Side chains at the interface of a minibinder and a RimJ/RimL family acetyltransferase

The starting design is a minibinder of 74 residues that rests its first and third helices against a RimJ/RimL family protein N-acetyltransferase from Paraliobacillus ryukyuensis. All structures and binding effects here are model predictions, and experiments might show something different.

Target sequence: MKLTGDQLKVTQLTEKHVRLLLRHRLDFFREFNIPYEKSWPSNAISIALPLYYDQLLKKEQSNLFGPCMIQLLLTNQIIGEFNLKQIDHCIEIGYHIFPRHRNNGYATEALKLVCKYIDQIKEIDLIRAYCYKNNKISLHILKKIGFQIKIIEDVITLERGKEA

Starting binder: MIFFFISFSVFWMVRFLQELKEELKENPTSEIYVQEVEEIIEELENQDSKNADEFLKKLAKLRERLLEYIRSRK

This is the structural model for those sequences.
């Protein structure tokens, strides 16, 4: 998966990406000519990479989803991350824009790109997101893109149906 | 404020670690890591104010053990 918008691209990590990240993180930035970013990959993605790599090598699934990097088109700089996980006919999503890149519309653009991509997948009926209830900015963005609140706990569950 | 950003990442990290735990339980050679994964999940869910450096060392150690596990399956 590689999605290109007006200002950014969302690229799912390939076998080569993950191999370099697991071997030596600095080699990843050098090999792909990506400006160094100390905040990426996040701890969450870093701990998931070994199992994601194993899944990539097995090639048992035709639609393997996983961690993505979000990059600016102009500079190739990584500004955040996205993750996709398929559970039956649902894709769970999560995203994170680094603090210094927030308030530029990047989260909204990345979400629109990914949701539009998922809308084209015949086997998927639902997109699910989770947001802590005190994260009002993310809640606002998700609602604006068509997500509806389904469960209200400390972590809010939001869902968006497919759009034609 | 910093905990807000950590909380979103913490949610995804806990989900990844829960999946990892279940996969590690399925193989006797990897079951020895399950306790370590459970301890990390508890630290994340309790949002303990413990030393962040010590927690990052635990994550790095776990990542190394996961790489060993994957290589042993060749």
């Amino acid at each position: 998966m590689k999605l290109t918008g007006d200002q950014l691209k969302v690229t799912q990590l390939t076998e080569k990406h993950v191999r370099l990240l697991l071997r030596h993180r600095l080699d990843f930035f050098r090999e792909f000519n990506i400006p160094y970013e100390k905040s990426w990959p996040s701890n969450a993605i870093s701990i998931a990479l070994p199992l994601y790599y194993d899944q990539l090598l097995k090639k048992e699934q035709s639609n393997l989803f996983g961690p993505c990097m979000i990059q600016l088109l102009l500079t190739n700089q990584i500004i955040g991350e996205f993750n996709l996980k398929q559970i039956d006919h649902c894709i769970e999503i999560g995203y994170h824009i680094f603090p210094r890149h927030r308030n530029n519309g990047y989260a909204t653009e990345a979400l629109k790109l990914v949701c539009k991509y998922i809308d084209q997948i015949k086997e998927i009926d639902l997109i699910r997101a989770y947001c802590y209830k005190n994260n009002k900015i993310s809640l606002h963005i998700l609602k604006k893109i068509g997500f509806q609140i389904k469960i209200i706990e400390d972590v809010i569950t939001l869902e968006r149906g497919k759009e034609a | 404020m910093i905990f807000f950003f950590i909380s979103f990442s913490v949610f995804w990290m806990v989900r990844f670690l829960q999946e990892l735990k279940e996969e590690l339980k399925e193989n006797p050679t990897s079951e020895i890591y399950v306790q370590e994964v459970e301890e990390i999940i508890e630290e994340l869910e309790n949002q303990d104010s413990k030393n962040a450096d010590e927690f990052l060392k635990k994550l790095a150690k776990l990542r190394e053990r996961l790489l060993e596990y994957i290589r042993s399956r060749k």

Helix 1 lays binder F8, F11 and W12 against the target's strands, while binder R15 and E19 form salt bridges with target E92 and K85. Binder M13 and F16 meet the target helix around A44, and helix 3 follows that same helix past I47, P50 and D54. Each variant is made from the running best, initially the starting design, and compared with it.

The first variant combines F4L, F8W and F11L, and predicted affinity stays about the same. Position 4, in the opening loop, has no lasting contact either way. In helix 1, W8 keeps target G94 and Y95 and adds H96, while L11 keeps target Y130, Y132 and V155 and adds C131. These sites seem to accept hydrophobic groups of different sizes, although opposing effects could cancel. The starting design stays.

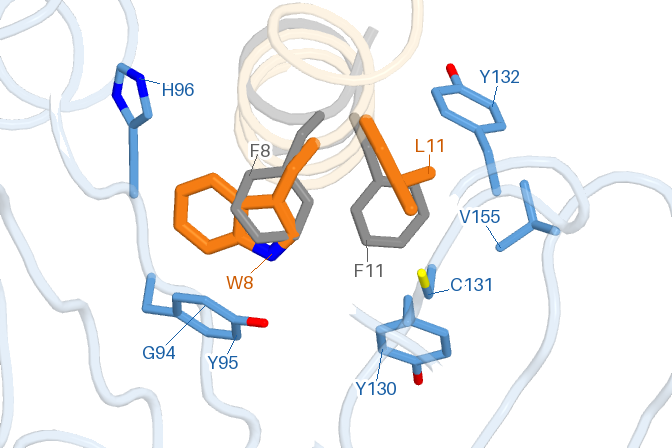
F8W and F11L near target G94, Y95, H96, Y130, Y132 and V155, with old side chains gray, new ones orange and target residues blue. In every panel, a dashed line is a polar contact in that particular model; the text goes by what most predictions agree on, which may be fewer bonds.

S7E, near the start of helix 1, is predicted to be tolerated, without a gain. Glutamate lies against target Y132 as serine does, and adds a hydrogen bond to target N135. That bond may only replace one with water. The change is not kept.

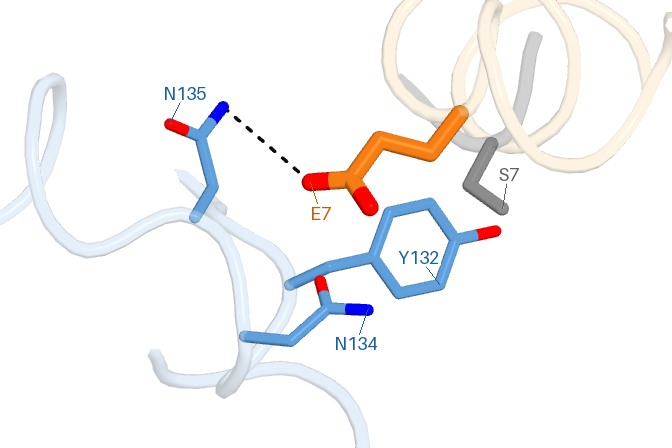
S7E with target Y132, N134 and N135.

M13S and L17Y, both in helix 1, are together predicted to destabilize the complex. Beforehand, M13 rests against target N43 and A44, and L17 grazes target I47. The variant cannot be placed reliably, so its contacts are unknown. Lost nonpolar surface at 13 or crowding at 17 could be responsible, and both changes are dropped.

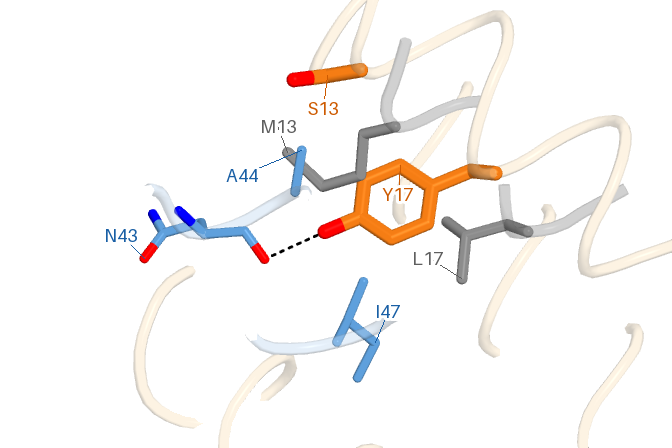
M13S and L17Y with target N43, A44 and I47.

With S9E, in helix 1, predicted affinity increases. Serine only brushes target A44 and H96, whereas glutamate hydrogen-bonds to both the backbone and the side chain of target N43. The longer reach plausibly lets the carboxylate anchor the start of this target helix. Binder E19 and E23 also meet target L51 as L20 draws away from it, and E19 bonds to target Q55. This variant becomes the running best.

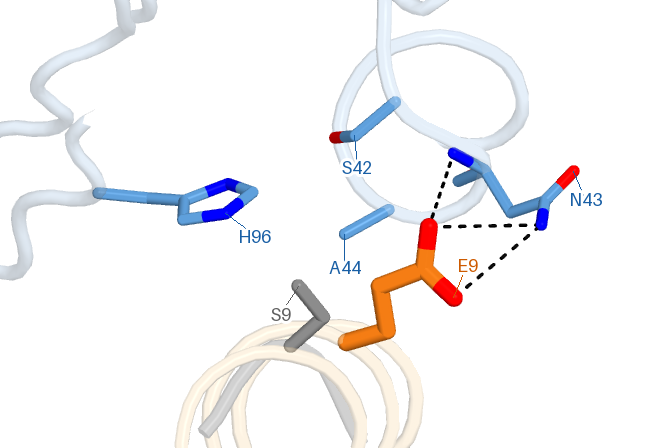
S9E with target S42, N43, A44 and H96.

F3Y leaves predicted affinity essentially unchanged. Neither ring holds a contact from this loop position, so the added hydroxyl has no evident partner. Binder F16 trades target A44 and N83 for L51, with no net benefit, and F3 is retained.

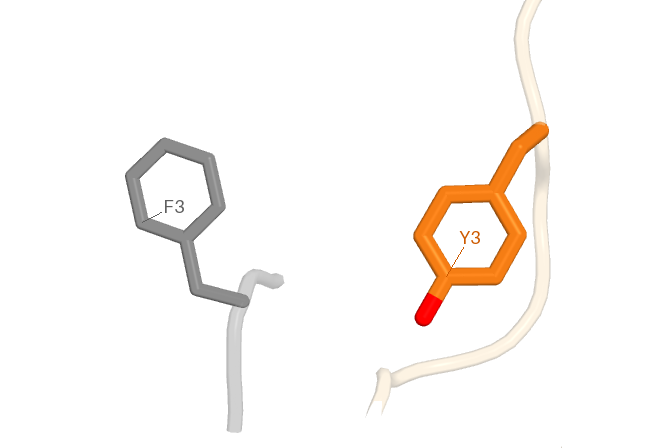
F3Y, with the old binder laid onto the new pose and no target residue close enough to draw.

The combination of F5K, L59R and I70V is predicted to be severely damaging. In the running best, loop residue F5 has no persistent partner, while in helix 3 L59 skims target I47 and I70 covers target P50 and D54. No dependable pose emerges for the variant. A charge beside nonpolar I47 may be costly, as may a shorter side chain at 70, but the effects cannot be separated. All are discarded.

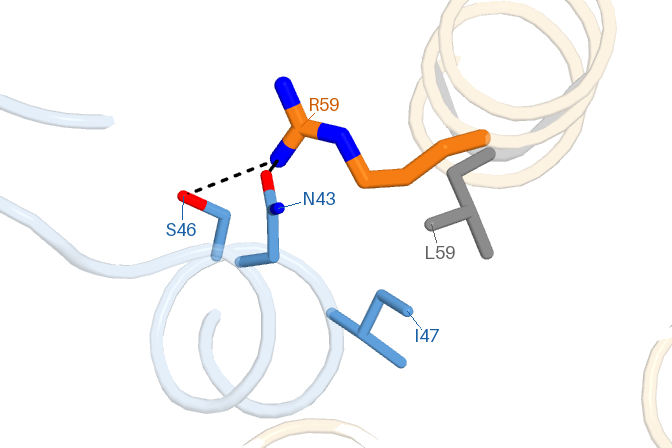
L59R with target N43, S46 and I47.

I6N, S7E and K74H together are predicted to stabilize the complex. Loop positions 6 and 74 previously hold no stable contact. Now N6 hydrogen-bonds to target H96, and H74 bonds to target D54 and leans against L57. E7 stays on target Y132. Since S7E alone makes little difference, the new polar contacts at the two ends are the likelier source of the gain, though neither is isolated. All three changes are carried forward.

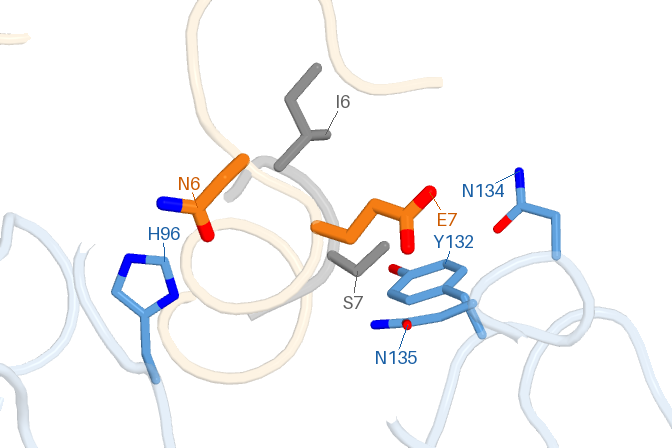
S7E and I6N with target H96, Y132, N134 and N135.

Predicted affinity decreases with N6A, M13F and L56A. Alanine at 6 cannot keep the hydrogen bond to target H96, and alanine at 56, in helix 3, gives up a faint contact with target N43. F13 adds target I47 to the contacts methionine makes, but the pose shifts and binder F8 loses target E81 and H96. The rigid ring may be displacing helix 1, though the missing bond could matter as much. The running best stands.

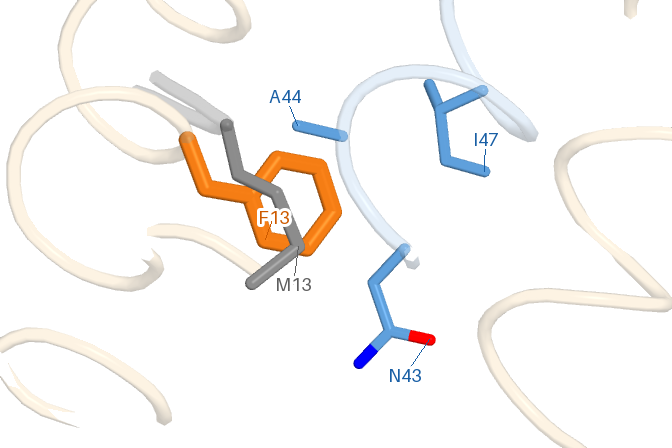
M13F with target N43, A44 and I47.

E9D, M13V and L62T are predicted to be damaging as a set. Aspartate exchanges the hydrogen bonds to target N43 for bonds to S42 and the A44 backbone, and brings its negative charge close to target E81. V13 touches target A44 but not N43, and T62, in helix 3, loses leucine's marginal contact with target I47. Repulsion and reduced packing are both plausible causes. None of these changes is kept.

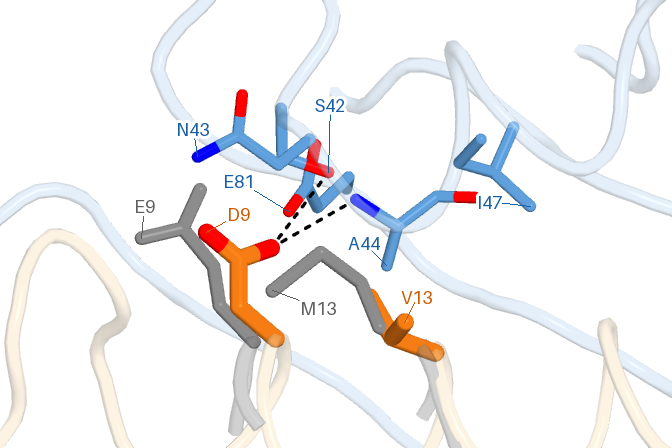
E9D and M13V with target S42, N43, A44, I47 and E81.

Pairing E7L with M13V is predicted to destabilize the complex. L7 remains against target Y132 and adds a hydrogen bond to it through the backbone. V13 touches target A44 and I47 but again misses N43. This recurring loss suggests that a short, branched side chain fits less well than flexible methionine, although M13V is never tested alone. The pair is set aside.

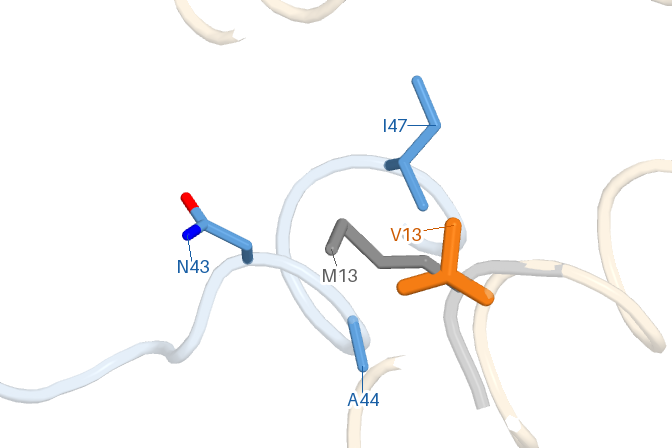
M13V with target N43, A44 and I47.

F8Y is predicted to be advantageous. The ring keeps phenylalanine's contacts with target E81, G94, Y95 and H96, and the new hydroxyl hydrogen-bonds to target E81 and N83. Tyrosine appears to suit a site that offers both a surface for a ring and polar partners at its tip. This variant is the new running best.

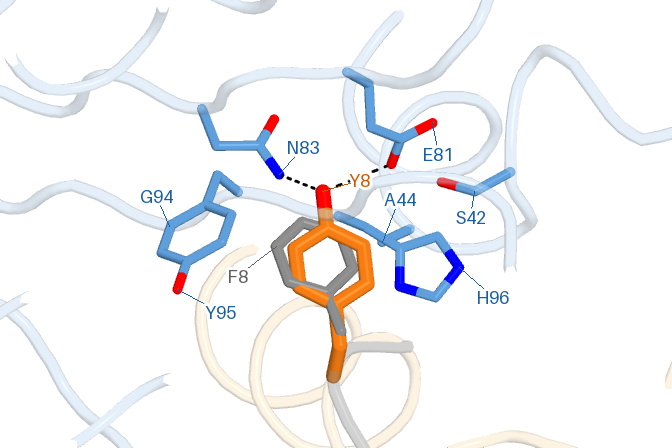
F8Y with target E81, N83, G94, Y95 and H96.

Shortening a helix 1 side chain with E19D has little effect on predicted affinity. Aspartate preserves the salt bridge with target K85 but loses glutamate's contact with target L51 and its hydrogen bond to Q55. Those interactions apparently contribute little. E19 remains.

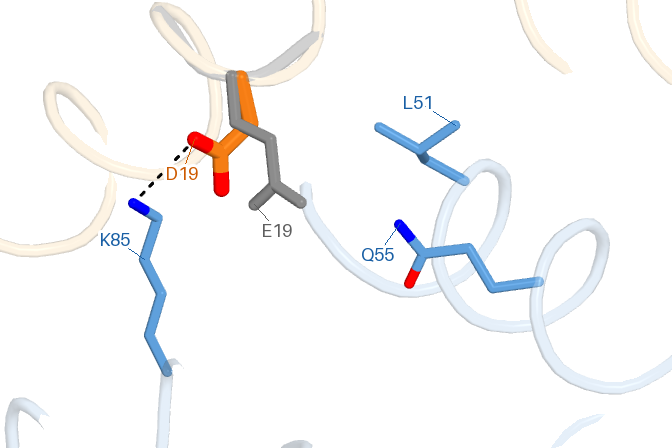
E19D with target L51, Q55 and K85.

R15K, L20M and L66V together raise predicted affinity. In helix 1, K15 keeps arginine's salt bridge with target E92 and also lies against target Y130, while M20 lightly touches target I47 as well as L51. In helix 3, V66 has less contact with target P50 than leucine does, and binder L67 loses P50. Lysine's aliphatic stem against the aromatic ring may help, but the contacts do not clearly explain the gain. The running best takes all three.

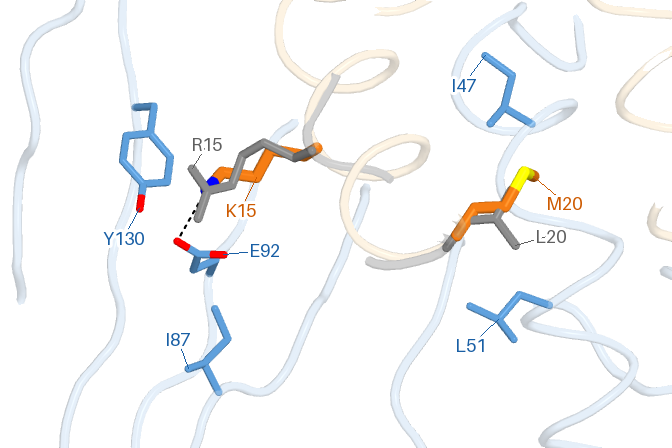
R15K and L20M with target I47, L51, I87, E92 and Y130.

L59F, in helix 3, is predicted to be damaging. Leucine and phenylalanine both sit against target I47, so the contacts offer no explanation. Together with the earlier variant containing L59R, this hints that the site prefers a moderately sized aliphatic group. Leucine stays.

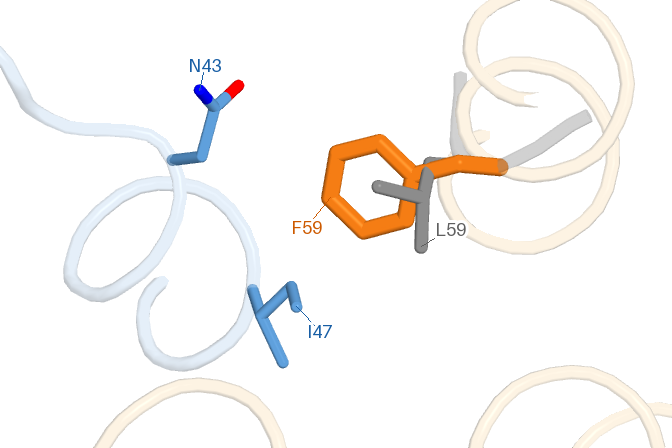
L59F with target N43 and I47.

With L17M and L67K, predicted affinity falls. M17 meets target I47 just as leucine does. In helix 3, K67 keeps target L22, hydrogen-bonds to its backbone and reaches target P50, which binder R63 loses. Placing a charge on this nonpolar patch may cost more than the bond returns, though L17M could share responsibility. Neither change is adopted.

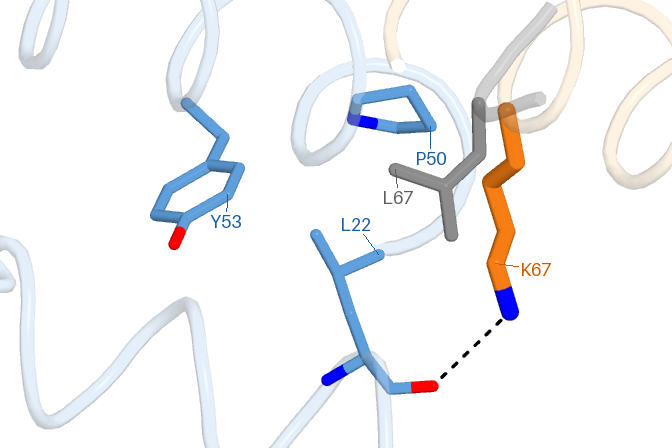
L67K with target L22, P50 and Y53.

The charge reversal R71E, late in helix 3, is predicted to stabilize the complex. Arginine has no regular partner, whereas glutamate forms a salt bridge with target R23. Binder E64 also pairs with that arginine, and binder L67 settles against it. An acidic face on helix 3 seems to complement this positive charge, and the change is carried forward.

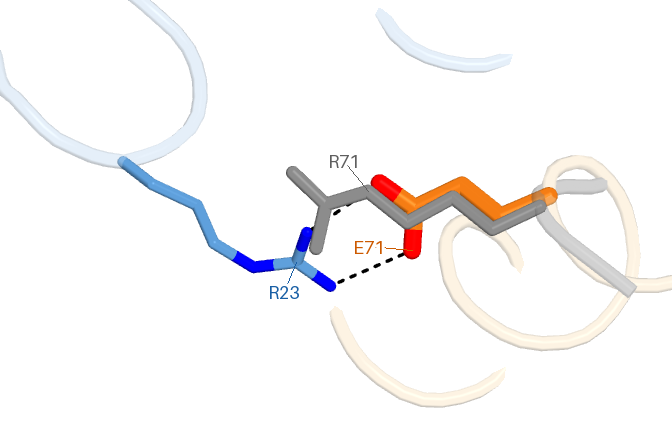
R71E with target R23.

Predicted affinity increases with F5L and E23Y. In the loop, L5 rests against target N43, which phenylalanine only skims. In helix 1, binder E23 holds a negative charge near target D54, whereas Y23 hydrogen-bonds to that aspartate and keeps the contact with target L51. Binder M20 also sits more firmly against target I47 and L51, although binder R73 loses its salt bridge with D54. Replacing repulsion with a hydrogen bond is a reasonable explanation, but F5L may contribute. Both changes enter the running best.

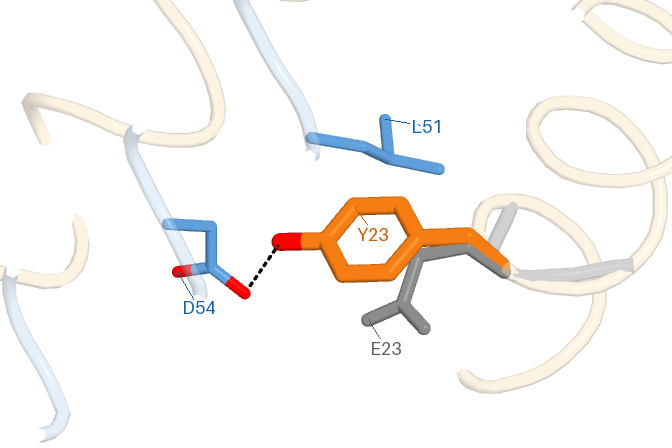
E23Y with target L51 and D54.

E19Q and E64D are predicted to be tolerated, with no improvement. Neutral Q19 keeps target L51 and touches K85, while the shorter D64, in helix 3, loses the salt bridge with target R23. Neither the charge at 19 nor that bridge appears essential, perhaps because binder E71 is still available to the arginine. The running best is unchanged.

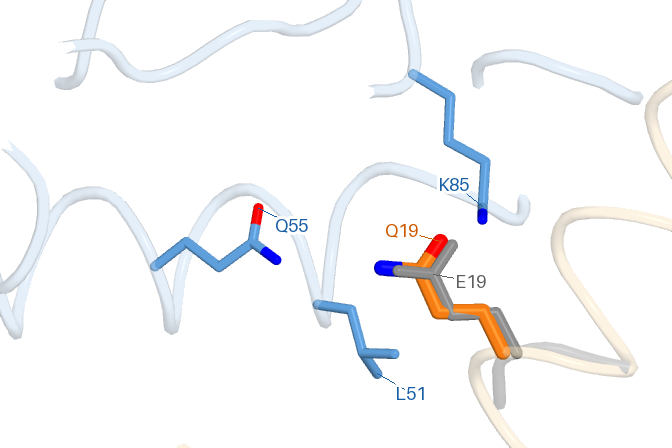
E19Q with target L51, Q55 and K85.

The best design overall carries F5L, I6N, S7E, F8Y, S9E, R15K, L20M, E23Y, L66V, R71E and K74H. Its predicted affinity is far higher than that of the starting design, and its interface is modelled with confidence.

Final binder: MIFFLNEYEVFWMVKFLQEMKEYLKENPTSEIYVQEVEEIIEELENQDSKNADEFLKKLAKLRERVLEYIESRH

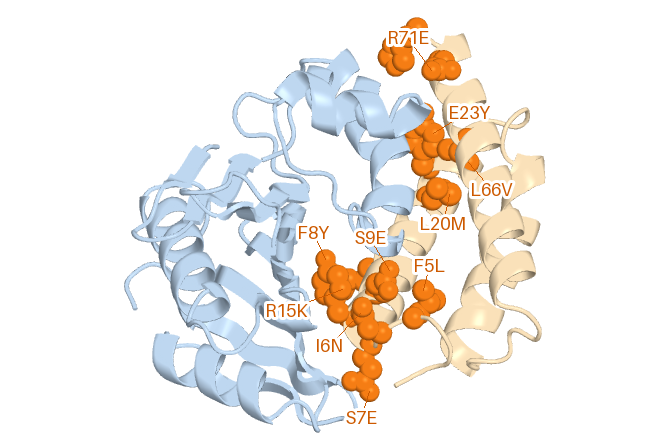
The whole final complex, with the target pale blue, the binder pale orange and side chains that differ from the start as orange spheres.

For this target, the predictions favor a hydrophobic contact surface with well-matched polar groups around it. On the target's strands, binder W12 and a hydrophobic residue at 11 supply packing, and tyrosine at 8 adds hydrogen bonds to target E81 and N83. A positive residue at 15 pairs with target E92. Along the target helix, the predictions favor glutamate at 9 beside N43, with binder M13, F16, L17, M20, L59 and I70 covering the stretch from A44 to L51. Glutamate at 71 complements target R23. Neutral hydrogen-bonding rings at 23 and 74 appear to suit target D54, though both arrive alongside other changes. Binder positions 3, 4 and 19 look permissive.

The clearest thing to avoid is phenylalanine at 59. Evidence from combined changes also argues against replacing M13 with a short or rigid side chain, shortening E9, placing positive charges at 59 or 67, and leaving an acid at 23 beside target D54. An added hydrogen bond does not by itself raise predicted affinity, and the most convincing ones come with packing preserved or extended.